# Recognition of a STAS/SEC14 domain protein by an antibody Fv

The target is a STAS/SEC14 domain-containing protein from Pontiella.

Target sequence: MYHIHENPDHLLVEFRRDFDYPMIQTIIHHETTMLEYPATNDIWLIGTHHADIRLGELESMVQEFQCRCPKDATRTKTAVVCDQGLTQAVIELWMAEAQKRVAFEMRMFKTLEEAEGWLGVAVAEVA

The site spans a strand near the N-terminus, the end of a helix and neighbouring loops. The binder is an antibody Fv.

Starting sequences: VH: QVQLVQSGAEVKKPGESLKISCKGSGYTYRIRSIGWVRQKPGKGLEWVGIIFFKNSFTRYSPSFQGLVTFSADKSSSTAYLQWSSLQASDTAIYYCARLILGGSRNGFDVWGQGTTVTVSS VL: QSVLTQPPSASGTPGQRVTISCSGGSSNIEGTDVNWYQQLPATAPKLLIYNNDERPSGVSDRFSGSKSGTSASLAISGLQSVDEADYFCAAYDYIQGQLLFGGGTKLTVL

In silico complex, binder last:
Amino acid sequence: MYHIHENPDHLLVEFRRDFDYPMIQTIIHHETTMLEYPATNDIWLIGTHHADIRLGELESMVQEFQCRCPKDATRTKTAVVCDQGLTQAVIELWMAEAQKRVAFEMRMFKTLEEAEGWLGVAVAEVA
Amino acid sequence: QVQLVQSGAEVKKPGESLKISCKGSGYTYRIRSIGWVRQKPGKGLEWVGIIFFKNSFTRYSPSFQGLVTFSADKSSSTAYLQWSSLQASDTAIYYCARLILGGSRNGFDVWGQGTTVTVSS
Amino acid sequence: QSVLTQPPSASGTPGQRVTISCSGGSSNIEGTDVNWYQQLPATAPKLLIYNNDERPSGVSDRFSGSKSGTSASLAISGLQSVDEADYFCAAYDYIQGQLLFGGGTKLTVL
Repeated sequence: MYHIHENPDHLLVEFRRDFDYPMIQTIIHHETTMLEYPATNDIWLIGTHHADIRLGELESMVQEFQCRCPKDATRTKTAVVCDQGLTQAVIELWMAEAQKRVAFEMRMFKTLEEAEGWLGVAVAEVA
Repeated sequence: QVQLVQSGAEVKKPGESLKISCKGSGYTYRIRSIGWVRQKPGKGLEWVGIIFFKNSFTRYSPSFQGLVTFSADKSSSTAYLQWSSLQASDTAIYYCARLILGGSRNGFDVWGQGTTVTVSS
Repeated sequence: QSVLTQPPSASGTPGQRVTISCSGGSSNIEGTDVNWYQQLPATAPKLLIYNNDERPSGVSDRFSGSKSGTSASLAISGLQSVDEADYFCAAYDYIQGQLLFGGGTKLTVL
């Protein structure tokens, strides 16, 4: 469904299929149980995958994220990479509401390169 | 290739302050954080907390909140554990450890040798 | 449960397979990953197993980890005298916001 890459200076959440609210809950749980999460920037690489998230679920997503986000979190950055118009619109609505309730900054981008630029990350080398 | 070297043993009296160190060497860019673990004589391991070098973010175990202070010096790759007022119950070995890189959740793969702290009246 | 419980001791003879259990709860063992540490006498702990069942480079394949529900297990096959040590499980508890260690198991090789 997804994979979290632990890079030196950020977490990369790679989406590997279309997603629904239960998958988002799983990802939030996975990230927020990592000790490094409150101190580390992250990228949610959605790409062109479609969201199957209903408008009624948006409030639940915000509440879930707010409850799980540690109060002692630093001012980190979360980039969302999405290049699918309907999915982008749904996620932007969620981000706009979540931003009112969390201390870290969220922004959406169309490409991974733009997101990496915002975080100040050099392009990862292929090993 | 990464090593953690801790400061030497300390003998103190109740009420005294203390600051012990944990210095990284080798490929120090691979040290993102330093966790602290206490072991009282004849007892198990207890998590004290963790500090991250990049942003000085700290998380303390609830049992240690307000009792110790972490600090770090990025330029020397050194983390510090500090007490403002030691008690006899602080007598223990204190280990520092690095959070493992890549593919692990919350494991410590490189450990310092430990600093023995003895607090007696 | 809010603590990680291990048997205080375990024993076996050379060549045997021994298991050490670690019992916890939904907010730690079940909901996060389990790590295991070996502590030889008068030494610092050493990471033996991470992510429930993965071994760091240099750790013998005689050691294996598993997890089911709120319980985890460390197995040592082909027991050797050098395996005599204390063994600790650990897991992050996301409700308490802290890393938990089990009380430790002293393994004796008879």

Binder residues carry H: or L: for the heavy or light chain and are numbered sequentially along each. Target residues have no prefix, so H29 is a target histidine. All structures and binding outcomes here come from computation, not measurement.

In the starting complex, H:W47, H:F52, H:L99, H:N106 and L:Y92 surround target L35. CDR-H3 reaches the strand at E6, CDR-H2 covers the loops around A39 and D72, and the light chain meets the helix at H29 and T33. Each mutant is compared with its parent, the best design so far.

## The L35 loop and its flanks

For H:S104N with L:Y92R, the predicted outcome is a large loss of affinity. In the parent, the H:S104 backbone hydrogen-bonds to E6, and the L:Y92 ring lies against T33 and L35. The mutant cannot be placed reliably on the target. A charged arginine may suit the nonpolar surroundings of L35 poorly, but the mutations' effects cannot be separated. Neither is kept.

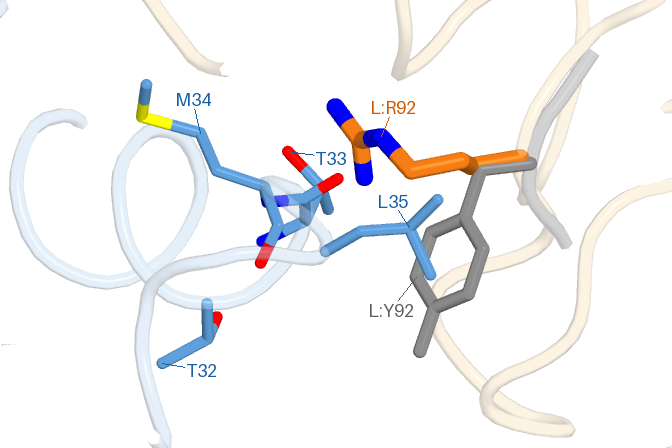
L:Y92R, laid onto the parent's pose near T33 and L35, with the old side chain gray, the new one orange and target residues blue. The close-ups each come from a single predicted structure, whose polar contacts are dashed; the discussion ignores those that don't recur across predictions.

Following H:F57M, predicted binding is essentially unaltered. The phenylalanine in CDR-H2 covers P38, A39, D72 and T74. Methionine retains all but D72, while H:R59 gains contact with P38 and a hydrogen bond to the L35 backbone. A flexible nonpolar chain apparently serves as well as a ring here. The parent stays.

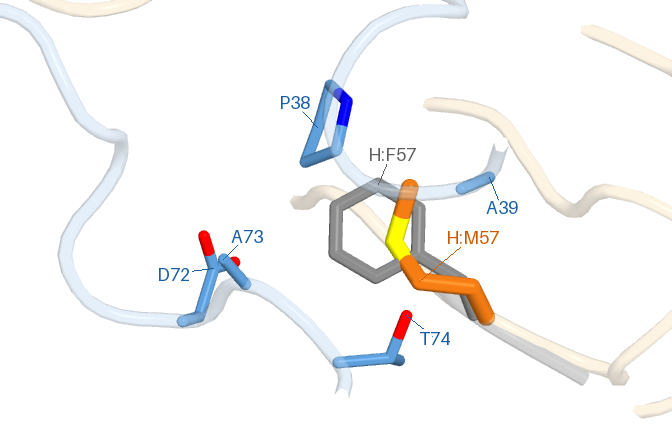
H:F57M beside target P38, A39, D72 and T74.

## The helix face and the strand

With L:Y94E, the binder is expected to hold the target far more tightly. This CDR-L3 tyrosine rests against H29 and T33. Glutamate still touches T33, but hydrogen-bonds to H29 and forms a salt bridge with R68. Pairing with that positive charge appears to outweigh the loss of the L:G31 backbone hydrogen bond to H29. This mutant becomes the parent.

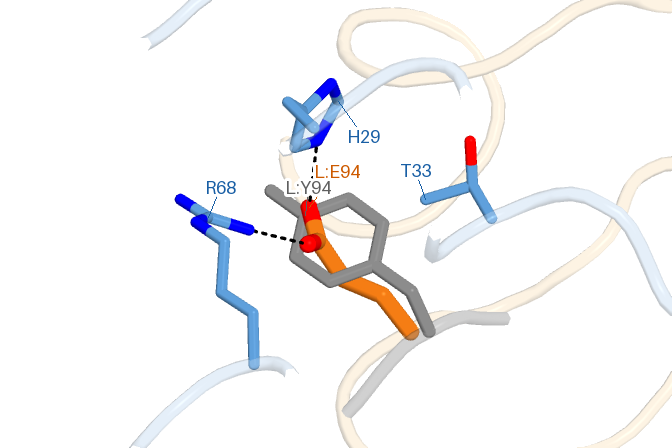
L:Y94E with target H29, T33 and R68.

The mutant combining H:I31N and H:G103D looks, in the model, like a worse binder than the parent. In CDR-H1, H:I31 has no lasting contact, whereas asparagine meets P8 as H:R32 leaves it. H:D103 hydrogen-bonds to target H3 but gives up glycine's backbone bond to E6. H:F52 also loses L35, although H:I50 gains it and H:S33 bonds to E36. The new contacts seem not to repay the old, and both mutations are dropped.

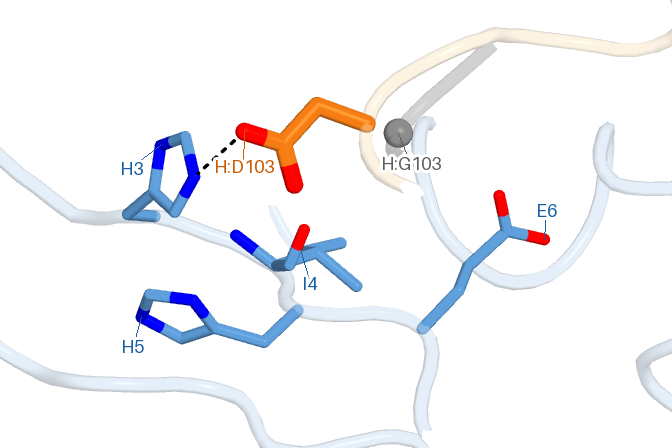
H:G103D beside the target strand from H3 to E6.

After H:I31N with H:S104N, the binder is predicted to bind more loosely. H:N31 again takes over P8 from H:R32. H:N104 loses serine's backbone bond to E6 and only grazes E6 and M34. Either the exchange at P8 or a weaker hold on E6 could account for both this mutant and the previous one. The parent is retained.

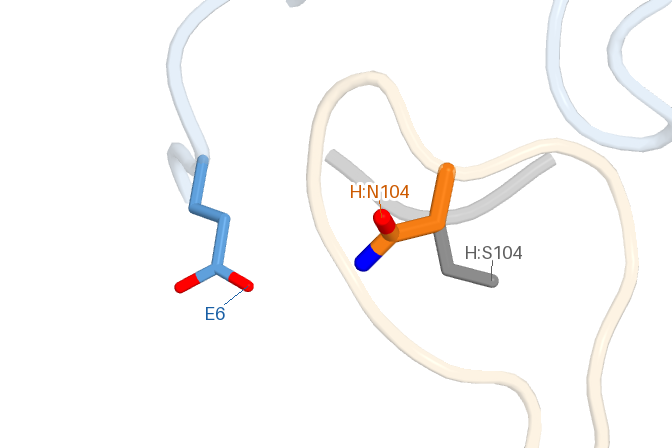
H:S104N beside target E6.

## Where CDR-H3 and CDR-L3 meet the target

The prediction for H:L101P with L:Y92R is a large loss of affinity, and the pair is discarded. H:L101 only brushes E6, whereas L:Y92 sits against T33 and L35. No dependable structure emerges for the mutant complex. Proline could distort CDR-H3, though the recurrence of L:Y92R in a steep loss casts suspicion on replacing the ring.

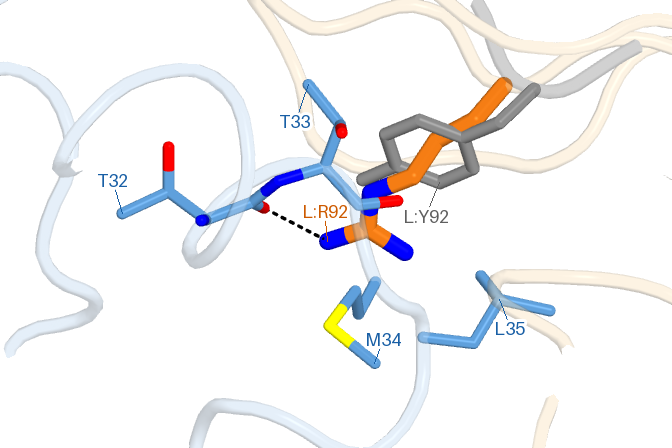
L:Y92R with target T32, T33, M34 and L35.

Following H:G102S with the reversion L:E94Y, computed binding is reduced. H:S102 turns a faint contact with E6 into a backbone hydrogen bond, H:R32 gains a salt bridge to E6, and L:G31 recovers its bond to H29. Tyrosine, however, forfeits glutamate's hydrogen bond to H29 and salt bridge to R68, which plausibly matter more. Neither mutation is kept.

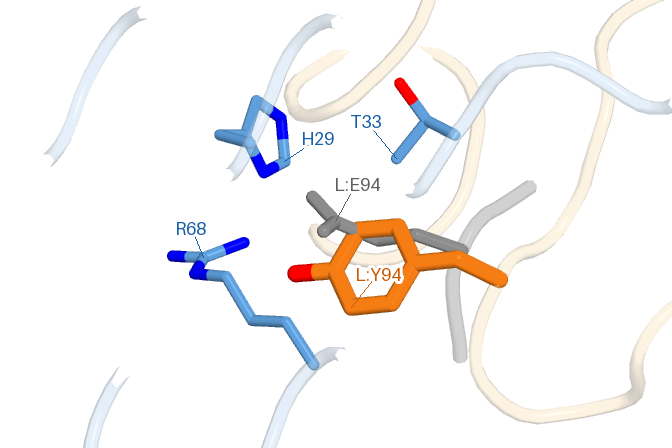
L:E94Y with target H29, T33 and R68.

With H:N106T and L:Y92H, the binder is predicted to bind far less tightly. H:N106 touches L35 and hydrogen-bonds to the backbone of T33 and L35, the same residues that L:Y92 covers. The mutant's placement is too uncertain to assign contacts. Threonine may lack the amide's reach, and histidine offers less nonpolar surface than tyrosine, so either could be responsible. The parent stands.

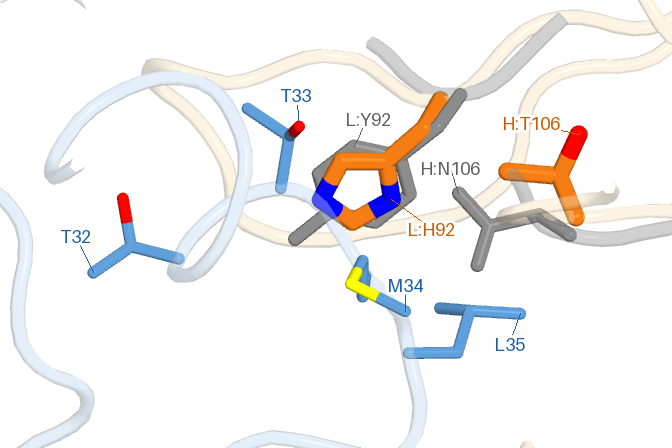
L:Y92H and H:N106T around target T33, M34 and L35.

## The outer loops and the helix end

The H:N55Q mutant is modelled as neither a better nor a worse binder than the parent. The longer amide in CDR-H2 preserves the hydrogen bond to the A39 backbone and settles against A39 and T74. Either amide seems adequate, and asparagine stays.

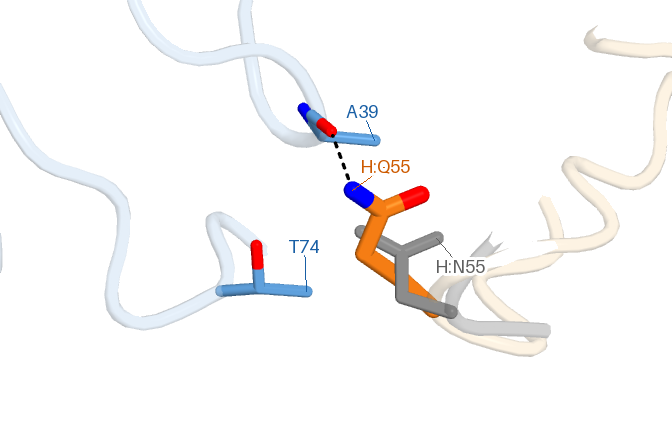
H:N55Q with target A39 and T74.

After H:R105Q, binding is expected to be looser. The CDR-H3 arginine lies along H30, T33 and M34 and hydrogen-bonds to T33, while glutamine finds no stable partner. H:L99 also loses L35. New polar links from H:R32 to E6, H:R59 to L35 and H:S104 to H30 apparently cannot replace a long side chain spanning the helix end. Arginine is retained.

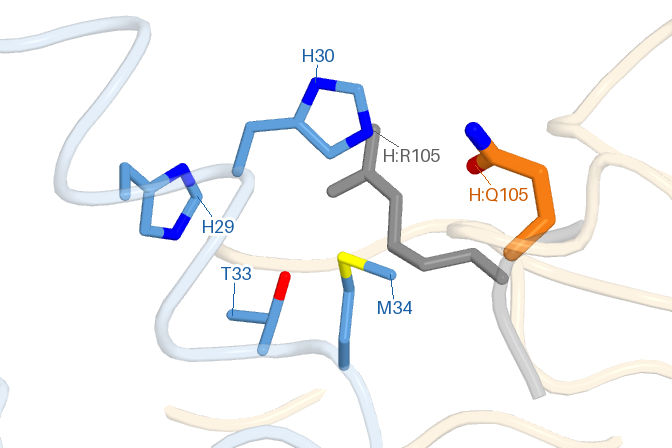
H:R105Q beside target H29, H30, T33 and M34.

For H:K54R, the predicted outcome is no appreciable change in affinity. This CDR-H2 lysine skims D9 and N41, and arginine similarly skims A39, T40 and N41. Neither engages firmly, which may explain the indifference. The parent is unchanged.

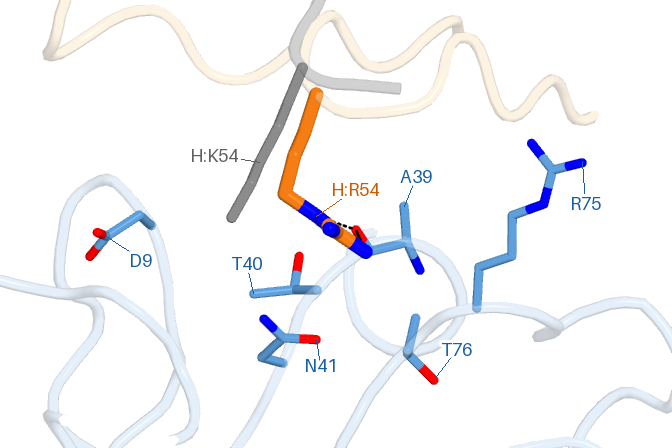
H:K54R near target D9, A39, T40 and N41.

Following H:T58L, modelled binding is about the same. Threonine has only a glancing contact with D72, and leucine has no persistent one. This CDR-H2 position seems to contribute little, and the mutation is not carried forward.

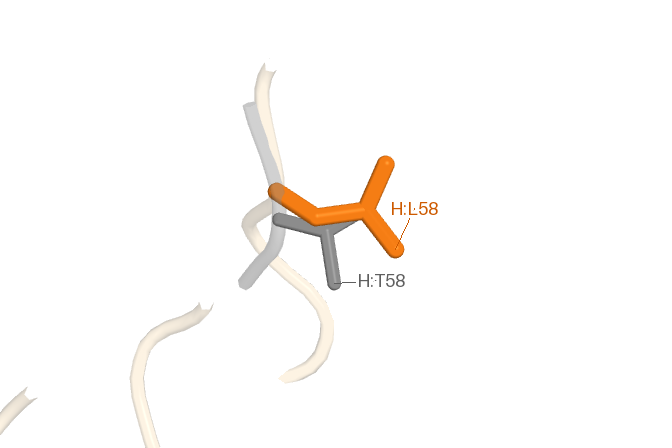
H:T58L, with no target residue close enough to be drawn.

## The H29 and R68 patch

With L:E94N, the binder is expected to hold the target far less tightly. Shorter and uncharged, asparagine makes only marginal contact with H29, T33 and R68, losing the hydrogen bond and salt bridge. H:R105 also fits less closely against T33, and H:R32 trades P8 for a salt bridge with E6. Polarity alone appears insufficient here, and glutamate stays.

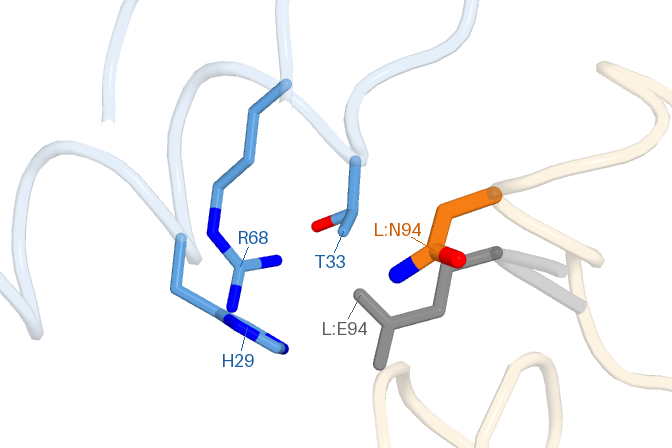
L:E94N with target H29, T33 and R68.

The mutant pairing H:G102Y with L:E94S looks like a worse binder than the parent in the prediction. Tyrosine, like glycine, scarcely reaches E6. Serine grazes H29 and T33 and misses R68, while H:K54 gains a bond to the D9 backbone. Loss of the carboxylate is the likelier cause, consistent with the other replacements of L:E94. Both mutations are dropped.

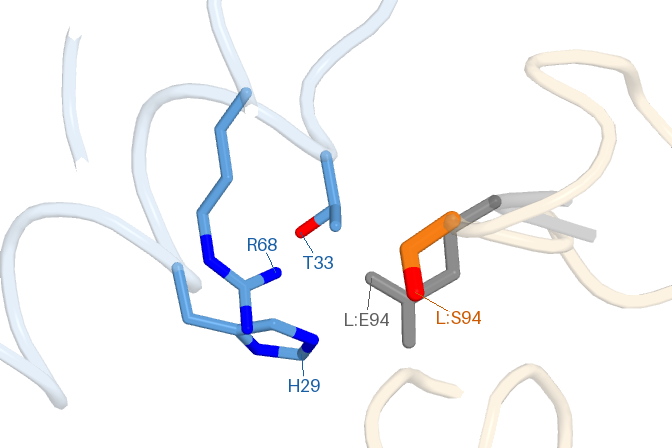
L:E94S with target H29, T33 and R68.

## The heavy chain between the strand and the A39 loop

After H:K54R with H:L99I, the binder is predicted to bind much as before. Arginine remains peripheral, brushing N41. In CDR-H3, isoleucine meets L35 and E36 just as leucine does, suggesting that either branched hydrocarbon fits. H:S33 gains a hydrogen bond to E36 without evident benefit. The parent stays.

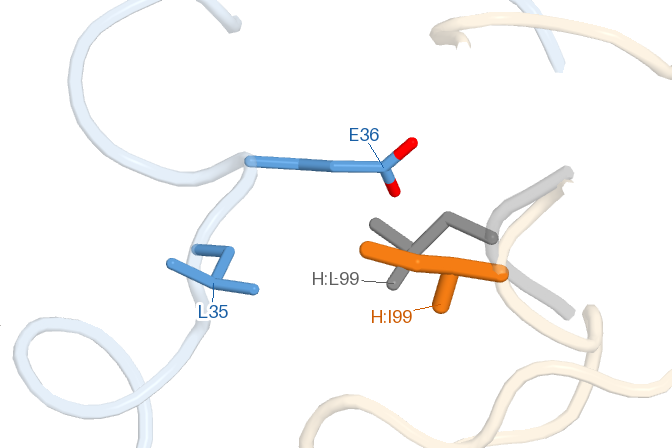
H:L99I against target L35 and E36.

For H:K54R with H:I100M, the predicted outcome is a gain of affinity. Where lysine only skims D9 and N41, arginine now hydrogen-bonds to the A39 backbone, and H:F108 joins the group around L35. Methionine, like isoleucine, hardly touches E6. Since H:K54R alone is neutral, the gain seems to require H:I100M, alone or in combination, although methionine's own contacts do not explain it. Both mutations pass into the new parent.

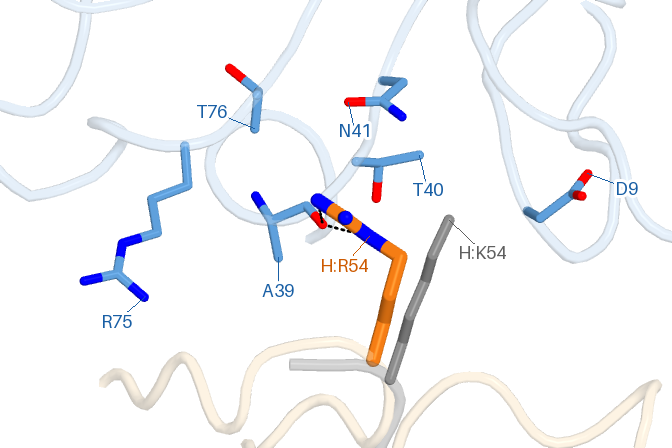
H:K54R near target D9, A39, T40 and N41.

Following H:G103D with H:S104G, computed binding is enhanced. Both positions keep their backbone hydrogen bonds to E6, aspartate adds contact with target H3, and H:L101 reaches N7, though H:R105 eases away from T33. When paired with H:I31N, the same aspartate lacks its E6 bond. A flexible neighbouring glycine may let the loop accommodate it, but neither mutation is tested alone. Both are kept.

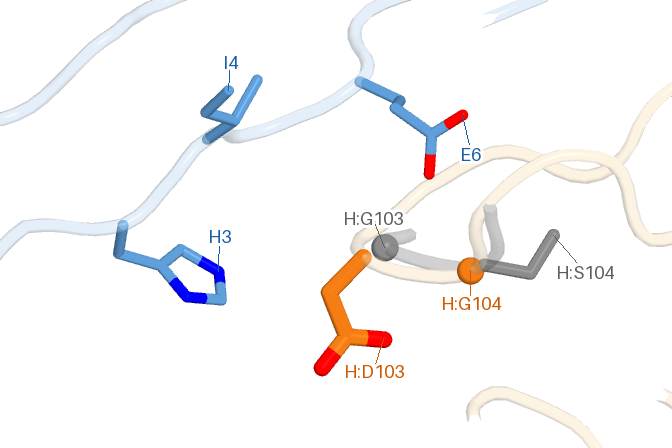
H:G103D and H:S104G beside target H3, I4 and E6.

## The whole interface

The best design overall carries H:K54R, H:I100M, H:G103D, H:S104G and L:Y94E. It is predicted to bind far better than the starting design, and its interface is modelled with confidence.

Final sequences: VH: QVQLVQSGAEVKKPGESLKISCKGSGYTYRIRSIGWVRQKPGKGLEWVGIIFFRNSFTRYSPSFQGLVTFSADKSSSTAYLQWSSLQASDTAIYYCARLMLGDGRNGFDVWGQGTTVTVSS VL: QSVLTQPPSASGTPGQRVTISCSGGSSNIEGTDVNWYQQLPATAPKLLIYNNDERPSGVSDRFSGSKSGTSASLAISGLQSVDEADYFCAAYDEIQGQLLFGGGTKLTVL

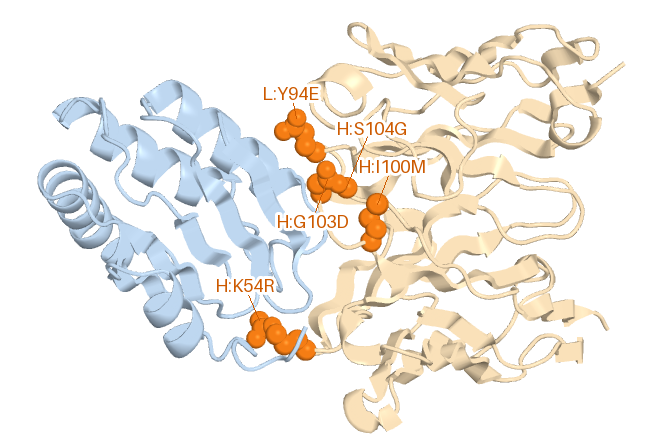
The final complex, with the target pale blue, the binder pale orange and side chains that differ from the start as orange spheres.

The predictions most clearly favor glutamate at L:94, facing H29 and R68, and a long arginine at H:105 across the helix end. Around L35 they favor an aromatic and aliphatic enclosure of H:W47, H:F52, H:L99, H:F108 and L:Y92, with the H:N106 amide bonding to the target backbone, although the support for L:Y92 and H:N106 comes only from paired mutations. Along the strand, they favor a CDR-H3 backbone that stays bonded to E6, as with H:D103 beside H:G104. H:R54 is favored together with H:M100.

Conservative changes at H:55, H:57 and H:99 appear tolerated but bring no predicted gain. The changes to avoid are neutral replacements for L:E94, glutamine at H:105, and combinations that replace L:Y92 or H:N106, or that introduce H:I31N while sacrificing a backbone bond to E6.